# Side-chain requirements of a minibinder against an Actinomycetes CSD domain-containing protein

A tryptophan in a loop near the C-terminus is the most distinctive residue of the site examined on this target, a CSD domain-containing protein from Actinomycetes. Beside it, helices present leucines, valines and a methionine, interspersed with charged residues.

Target sequence: MVKGSIVSFDRTKGYGFVAPESGGEDVFVHVNDLLDDKSLMVPGRTVEFILDQGDRGPKASQVKVEWTERSRSRPEPRSLGAEADDADDMCDVLSVADLEHELTEMLLHAVPALPGSQILEVRKRVVALAQSHGWVDR

Starting binder sequence: SIYIQTTFQIVLTIVDELAAYVMELERQGFSREQAERKMREKAEELAKRLHKESGGLVSEDEVRTIALSLAEFLTKIFFAN

Structure prediction before any mutation:
């Protein structure tokens, strides 16, 4: 079992990525490999998973959201940084996904002449600027 | 096409300039209302300049729409309450 944090998860398309705690590249996760409800797959949450090697690179299987086991306020002292109850702070870390969605909608309406690939490049640039200045990494 | 490429470059220029400006407004401590006003003024200035720089290939109204939309969006992000 490996721990990691959810980078993104698209509930409509049924897939996303998790960043392993140990570092390295992001690991693909499909909704069919979740042990918990997909509604719990919120960016920033900690998950445990089995790291497998698929034909298209590393993938996560048997993905379990860590907080479904217990109350949110009682983790092991060593791992918890006791004063940080991350489960209750999930609302504060939603801005990246909301930023991407809102920006995509705005660009589609404001610059309809651009191909979708260029709209995505603009979006990536805005997100990168916001992240490098700390506006959306919470 | 050259129109699409020019439009793409205009959008990137607007993003870079407005992002730098809104960060400076936030750093200086302007209120959200003041920042919104200043960002709209900057977007109008960009629209005139970038339309002219495109040799008229992208209309001033089209550039203004892009610039105002990005100004509103960036101001909301940087002055969120």
């Amino acid at each position: 079992m490996v721990k990691g944090s959810i980078v993104s998860f698209d509930r409509t398309k049924g897939y996303g990525f998790v960043a392993p705690e140990s570092g390295g590249e992001d690991v693909f996760v499909h909704v069919n490999d979740l042990l918990d409800d997909k509604s719990l797959m919120v960016p920033g949450r900690t998950v445990e998973f089995i790291l497998d090697q698929g034909d298209r690179g590393p993938k996560a299987s048997q993905v379990k959201v860590e907080w479904t086991e217990r109350s949110r306020s009682r983790p092991e002292p060593r791992s918890l940084g006791a004063e940080a109850d991350d489960a209750d702070d999930m609302c504060d870390v939603l801005s990246v996904a909301d930023l991407e969605h809102e920006l995509t909608e705005m660009l589609l309406h404001a610059v309809p002449a651009l191909p979708g690939s260029q709209i995505l490049e603009v979006r990536k640039r805005v997100v990168a600027l916001a992240q490098s200045h700390g506006w959306v990494d919470r | 096409s050259i129109y699409i490429q020019t439009t793409f470059q205009i959008v990137l220029t607007i993003v870079d300039e407005l992002a730098a400006y809104v960060m400076e407004l936030e750093r200086q401590g302007f209120s959200r209302e003041q920042a919104e006003r200043k960002m709209r003024e900057k977007a109008e200035e960009l629209a005139k300049r970038l339309h002219k720089e495109s040799g008229g290939l992208v209309s001033e109204d089209e550039v203004r729409t892009i610039a105002l939309s990005l100004a509103e969006f960036l101001t909301k992000i940087f002055f969120a309450n």

All structures, and all effects on binding described here, came from calculation rather than experiment.

The 81-residue binder engaged the target through its first and third helices. Helix 1 ran from target Pro115 past Val122 and Arg125 to Trp135, while helix 3 covered the surface around target Met106. Residues numbered above 81 belong to the target, and the rest to the binder unless stated otherwise. Each step edited the best design so far, called the reference, and was compared with it.

## Helix 1 and the approach to target His133

Step 1 put histidine in place of Asp16, which formed a salt bridge with target Arg125. The edit was predicted to be deleterious and was dropped. The variant could not be placed reliably on the target, leaving the cause uncertain, although an imidazole ring may have fitted poorly beside the arginine.

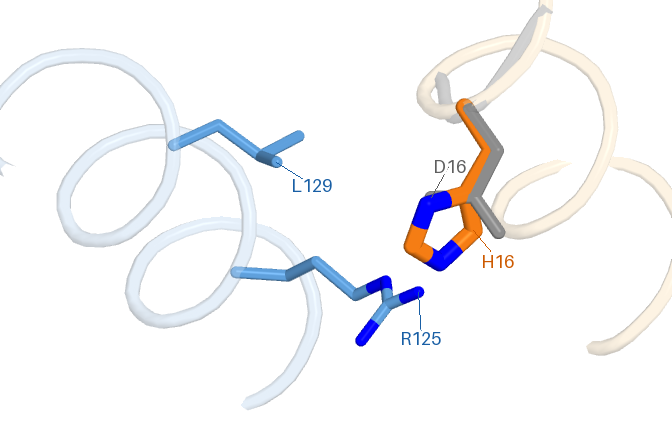
Histidine (orange) in place of Asp16 (gray), overlaid on the earlier pose, with target Arg125 and Leu129 in blue. Throughout, dashed lines are the polar contacts of just the one model drawn; the text goes by what most predictions agree on, which may be fewer bonds.

Step 2 combined serine in place of Thr7, which lay against target Leu114, with arginine in place of Ala19, which grazed Leu129. The pair came out behind in the prediction and gave no dependable binding geometry. Either the lost methyl group or a long, charged side chain beside a leucine could have been responsible.

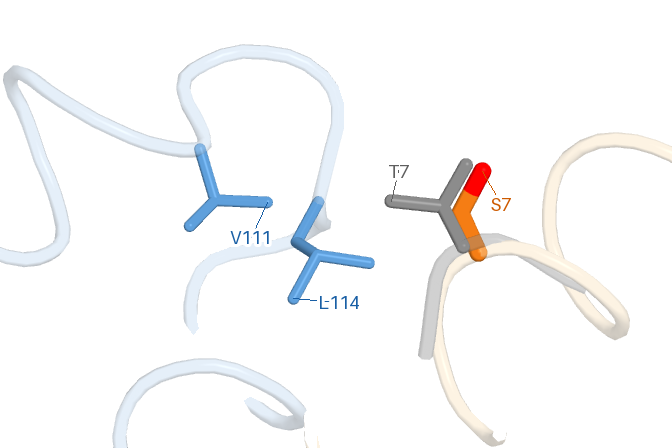
Serine in place of Thr7, overlaid on the earlier pose, with target Val111 and Leu114.

Step 3 introduced glutamate in place of Met23, which rested on target His133. The modelled interface improved, and this variant became the reference. Glu23 kept that contact and added a hydrogen bond to the histidine, while binder Tyr3 reached Ala113 and Ile77 reached Trp135. This partly polar edge may have been ill suited to a large hydrophobic residue.

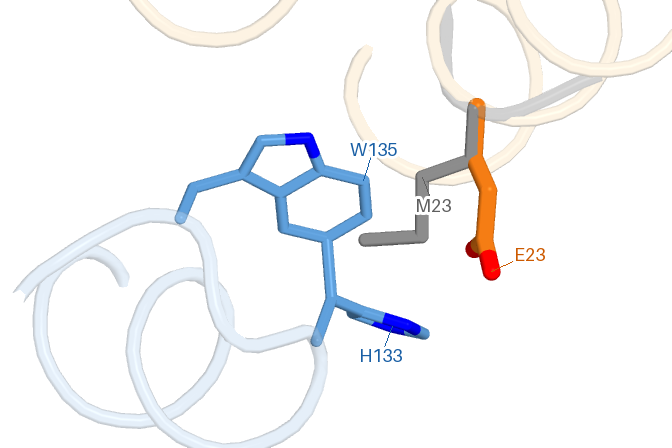
Glutamate in place of Met23, shown in the new pose with target His133 and Trp135.

Step 4 tried tryptophan in place of Glu23, the hydrogen-bonding partner of target His133. The result was computed to be strongly unfavorable, and glutamate stayed. No trustworthy pose emerged, but the bulky indole plausibly lacked room beside the target's two rings.

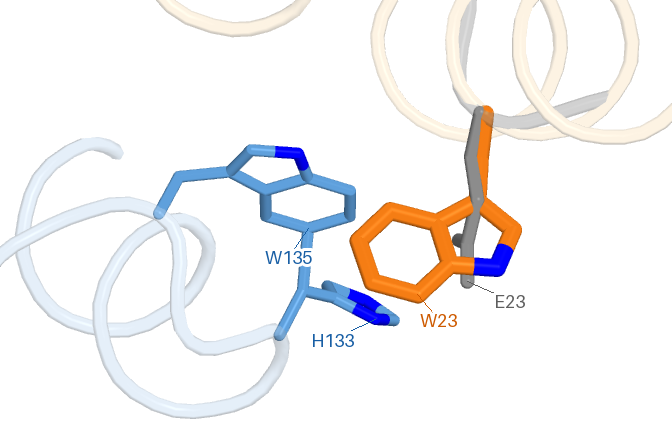
Tryptophan in place of Glu23, overlaid on the earlier pose, with target His133 and Trp135.

## The hydrophobic faces of both helices

Step 5 placed asparagine in place of Phe73, whose ring projected from helix 3 onto target Leu99, Glu102, Leu103 and Met106. The variant was expected to be a much weaker binder. Its position on the target was unresolved, but a small polar amide would presumably leave this largely nonpolar patch uncovered.

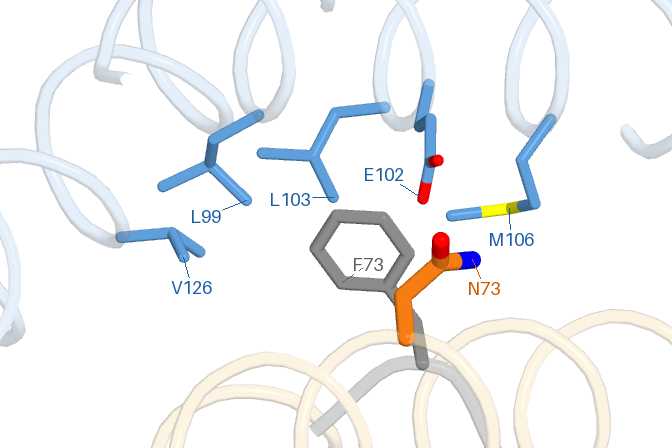
Asparagine in place of Phe73, with target Leu99, Glu102, Leu103, Met106 and Val126.

Step 6 used methionine in place of Val15, a helix 1 contact of target Val126. The modelled interface deteriorated. Met15 touched both Val126 and Arg125, and binder Leu12 also met Arg125, but the binder shifted and Asp16 lost its salt bridge. The longer side chain probably disturbed a close fit.

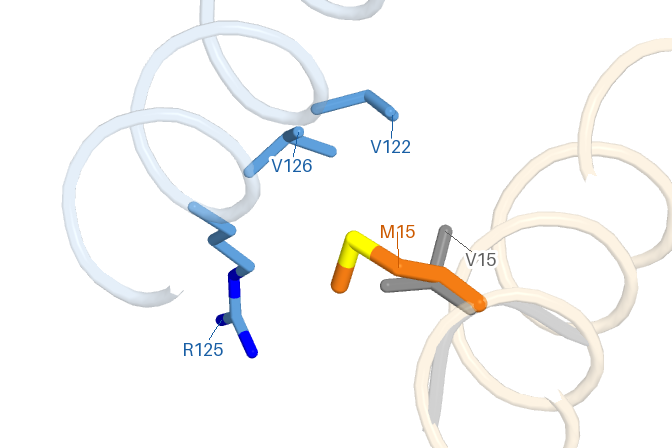
Methionine in place of Val15, shown in the new pose with target Val122, Arg125 and Val126.

Step 7 put methionine in place of Thr7, the neighbor of target Leu114. This was predicted to be neutral and was not retained. Methionine reached Val111 as well, but the binder moved and its Tyr3 left Ala113, so gain and loss may have cancelled.

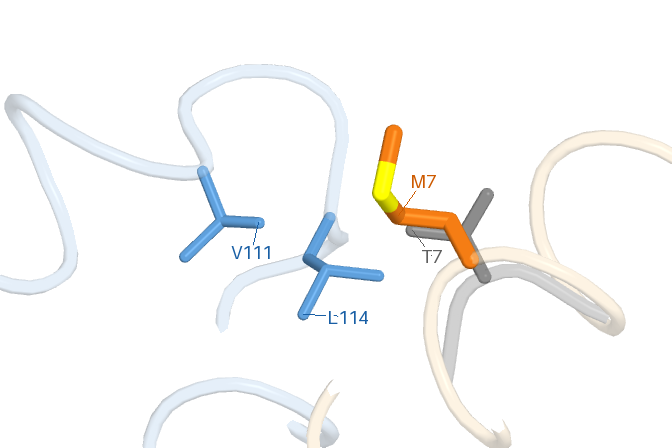
Methionine in place of Thr7, with target Val111 and Leu114.

## The Trp135 loop and the salt bridges

Step 8 paired arginine in place of Glu26, which by then had no consistent target contact, with alanine in place of Phe78, a helix 3 contact of target Trp135. The variant came out far ahead in the prediction and became the reference. Arg26 hydrogen-bonded to the His133 backbone, and Ala78 still touched Trp135. Binder Val22 now met that tryptophan, Glu23 hydrogen-bonded to it, and Ile77 reached Leu94. Removing the phenyl ring may have let the indole settle between the helices, although the two edits' contributions could not be separated.

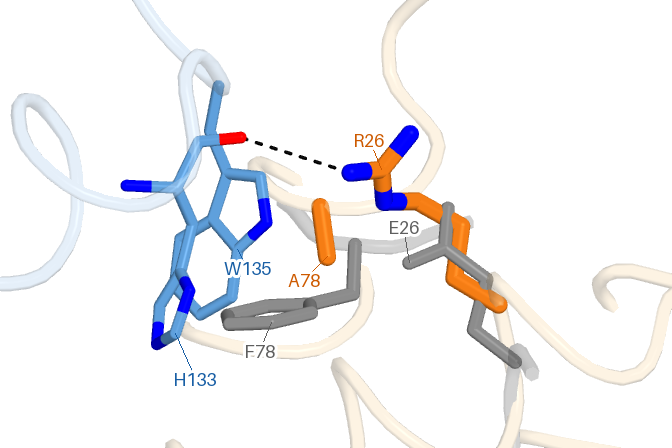
Alanine in place of Phe78 and arginine in place of Glu26, with target His133 and Trp135.

Step 9 combined asparagine in place of Glu23, which contacted target His133 and Trp135, with serine in place of Leu74, which brushed Val126 and Trp135. Together they were computed to be unfavorable. Asn23 stayed against His133 without the hydrogen bond to Trp135, and Ser74 made no lasting contact. Losing leucine's hydrophobic bulk may have mattered, but neither edit was tested alone.

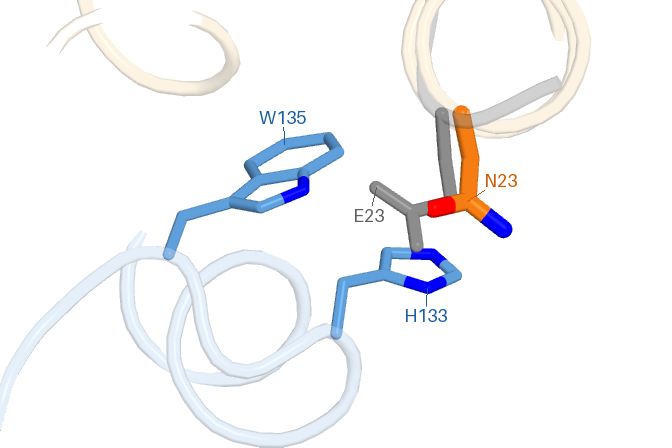
Asparagine in place of Glu23, with target His133 and Trp135.

Step 10 brought proline in place of Asp16 and arginine in place of Lys76, residues that formed salt bridges with target Arg125 and Glu102, respectively. The prediction was essentially unchanged, and the reference stood. Arg76 preserved its bridge, whereas Pro16 only skimmed Leu129, and binder Leu12 moved from Val122 to Arg125. Proline usually strains a helix, and the contacts did not explain its tolerance here.

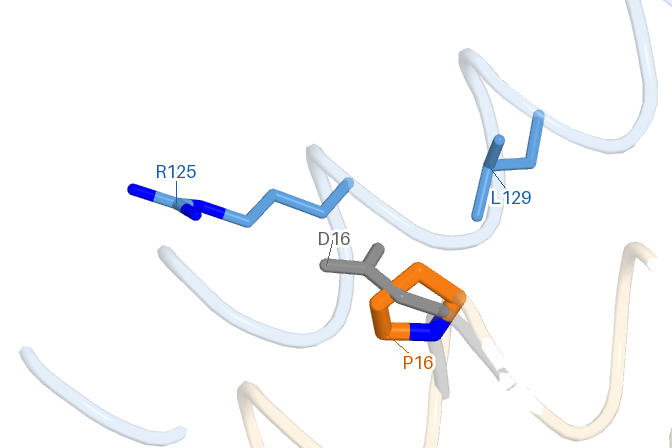
Proline in place of Asp16, with target Arg125 and Leu129.

Step 11 tested alanine in place of Glu23, which lay on target His133 and hydrogen-bonded to Trp135. The edit was predicted to be neutral, so glutamate was kept. In a shifted pose, Ala23 touched both rings, while binder Ile77 lost Leu94. The hydrogen bond thus appeared dispensable, suggesting that step 3 owed much to removing methionine.

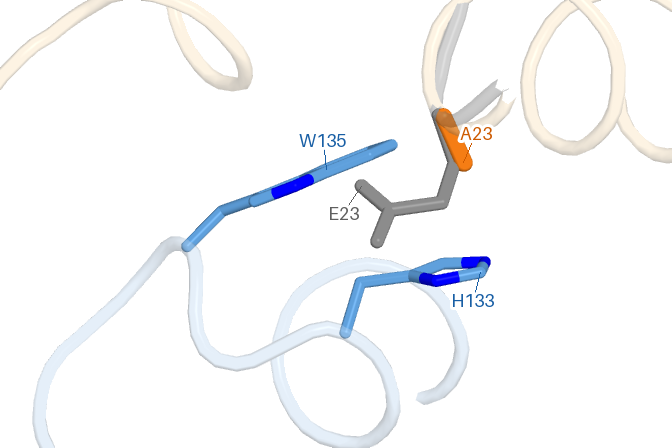
Alanine in place of Glu23, shown in the new pose with target His133 and Trp135.

Step 12 introduced glutamate in place of Ala78, which sat against target Trp135. The modelled interface deteriorated sharply. Glu78 touched the tryptophan and hydrogen-bonded to it, while binder Glu23 switched its bond to His133 and Ala19 lost contact with Leu129. The new bond probably could not repay the cost of confining a larger, charged group beside the indole.

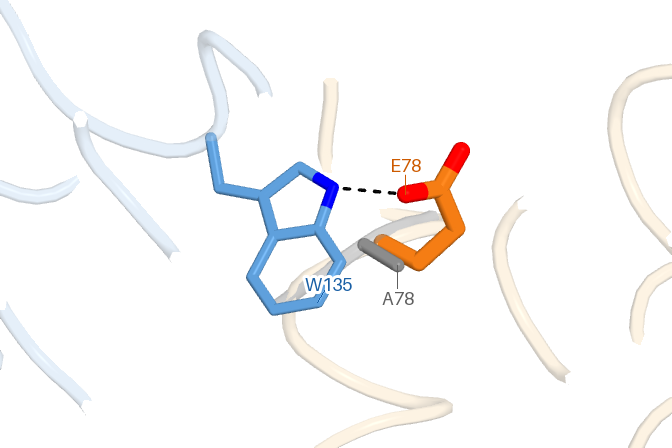
Glutamate in place of Ala78, with target Trp135.

## Helix 1 across target Val122 and Arg125

Step 13 put valine in place of Phe8, which spanned target Leu114, Gln118, Glu121 and Val122. A weaker binder was expected from this edit. Valine retained only Leu114 and Gln118, apparently lacking the ring's reach. New contacts from binder Leu12 to Arg125 and Ala19 to Trp135 did not compensate.

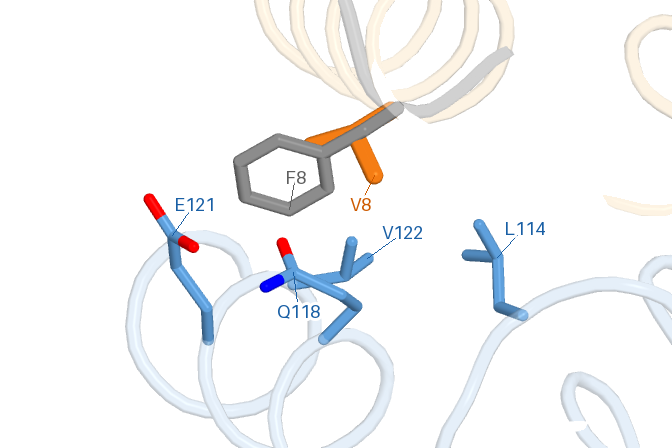
Valine in place of Phe8, with target Leu114, Gln118, Glu121 and Val122.

Step 14 tried phenylalanine in place of Leu12, a contact of target Val122. The variant came out level in the prediction and was set aside. The ring covered Glu121 and Arg125 in addition to Val122, but lying against flexible, charged side chains may have offered little.

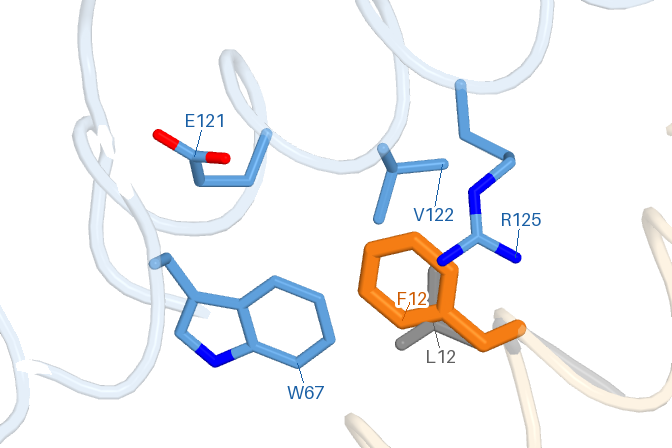
Phenylalanine in place of Leu12, shown in the new pose with the target's Trp67, Glu121, Val122 and Arg125.

Step 15 used leucine in place of Val11, which touched target Val111 and Val122. This was computed to be unfavorable. Leucine kept both contacts and added Leu107, yet binder Tyr3 and Ala19 parted from Ala113 and Leu129. Extra bulk here may have eased the helix away from the target on either side.

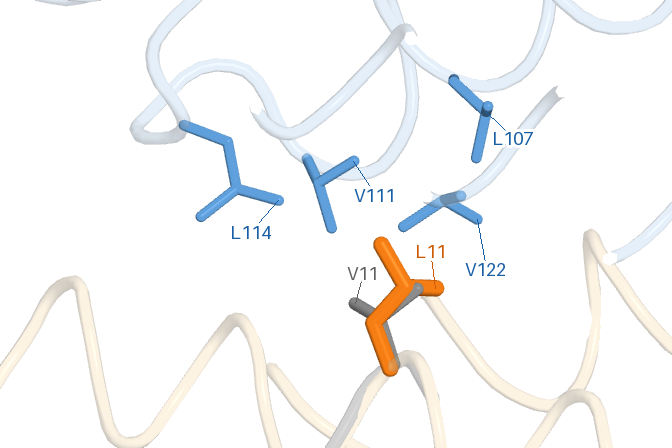
Leucine in place of Val11, with target Leu107, Val111, Leu114 and Val122.

Step 16 joined threonine in place of Gln5, which had no stable target contact, with glutamine in place of Asp16, the partner of target Arg125. The pair was predicted to be neutral and was not carried forward. Neither new residue engaged the target consistently, although binder Leu12 gained Arg125. As in step 10, the salt bridge seemed to contribute little.

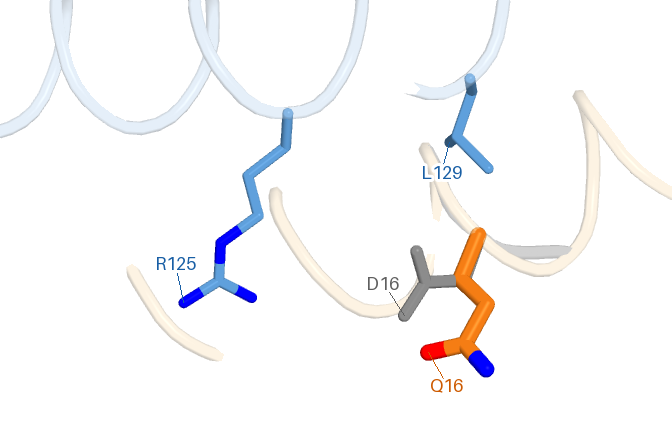
Glutamine in place of Asp16, with target Arg125 and Leu129.

## The rim and center of the site

Step 17 introduced methionine in place of Asn81, the binder's terminal loop residue, loosely in touch with target Asp92, Val93, Gly134 and Trp135. The modelled interface held steady, leaving the reference unchanged. Met81 settled against Trp135, but a contact from a potentially mobile chain end may have been worth little.

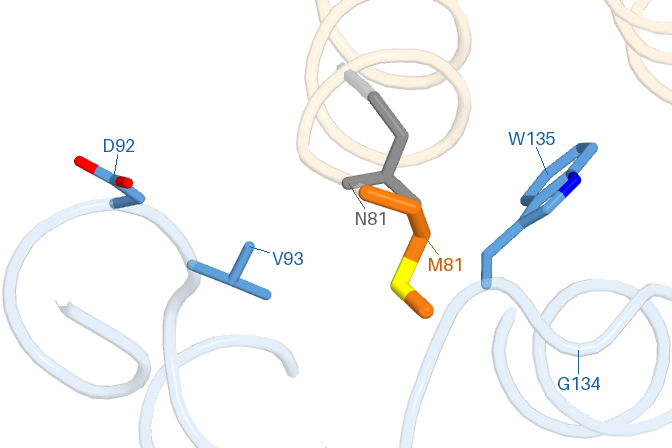
Methionine in place of Asn81, with target Asp92, Val93, Gly134 and Trp135.

Step 18 tested methionine in place of Val22, a helix 1 contact of target Trp135. The variant was expected to bind about as well, and valine stayed. Methionine met the same ring, its added length apparently finding nothing further to cover.

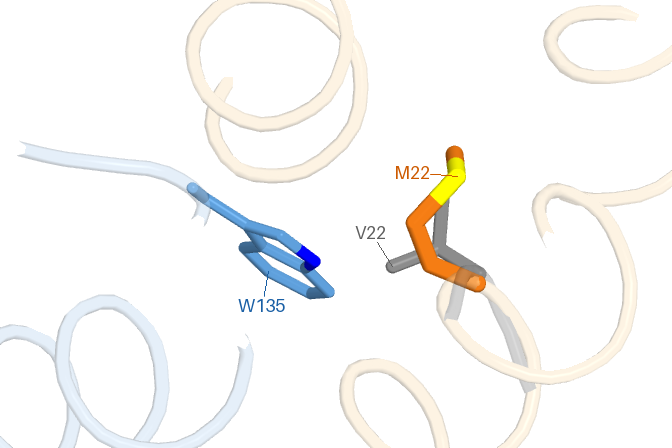
Methionine in place of Val22, shown in the new pose with target Trp135.

Step 19 put threonine in place of Val11, which lay against target Val111 and Val122. The edit was predicted to be beneficial and was adopted. Thr11 kept only Val122, while binder Leu12 gained Arg125. Threonine preserves valine's compact, branched shape and may have let the helix seat better, though the contacts did not clearly explain the gain.

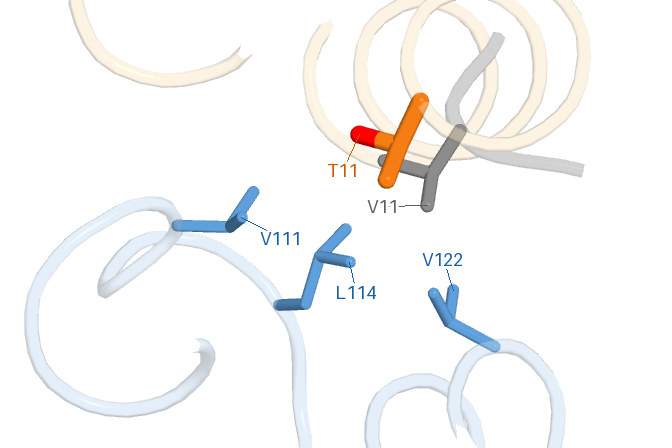
Threonine in place of Val11, with target Val111, Leu114 and Val122.

## The interface as a whole

The best design was that of step 19, which came out far ahead of the start in the prediction. It carried threonine in place of Val11, glutamate in place of Met23, arginine in place of Glu26 and alanine in place of Phe78.

Final binder sequence: SIYIQTTFQITLTIVDELAAYVEELRRQGFSREQAERKMREKAEELAKRLHKESGGLVSEDEVRTIALSLAEFLTKIAFAN

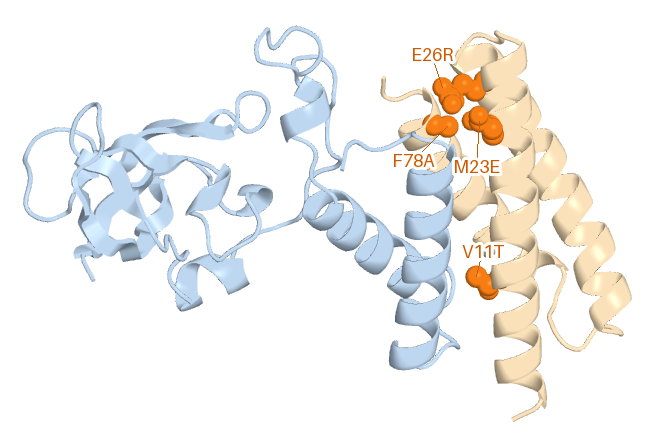
The final complex, with the target pale blue, the binder pale orange and side chains differing from the start as orange spheres.

The predictions favored two aromatic anchors on the binder: Phe8 across target Leu114 and Val122, and Phe73 over Leu99, Leu103 and Met106. Along helix 1 they favored compact, branched residues, threonine at position 11 and valine at 15. Around target His133 and Trp135, they preferred alanine at 78 together with arginine at 26, and glutamate or alanine at 23. Positions 7, 12, 22 and 81 accepted larger hydrophobic residues without computed benefit, and the salt bridge to Arg125 appeared optional. The choices to avoid, by the same predictions, were small replacements for either anchor, longer side chains at 11 or 15, histidine at 16, large hydrophobic residues at 23 and glutamate at 78.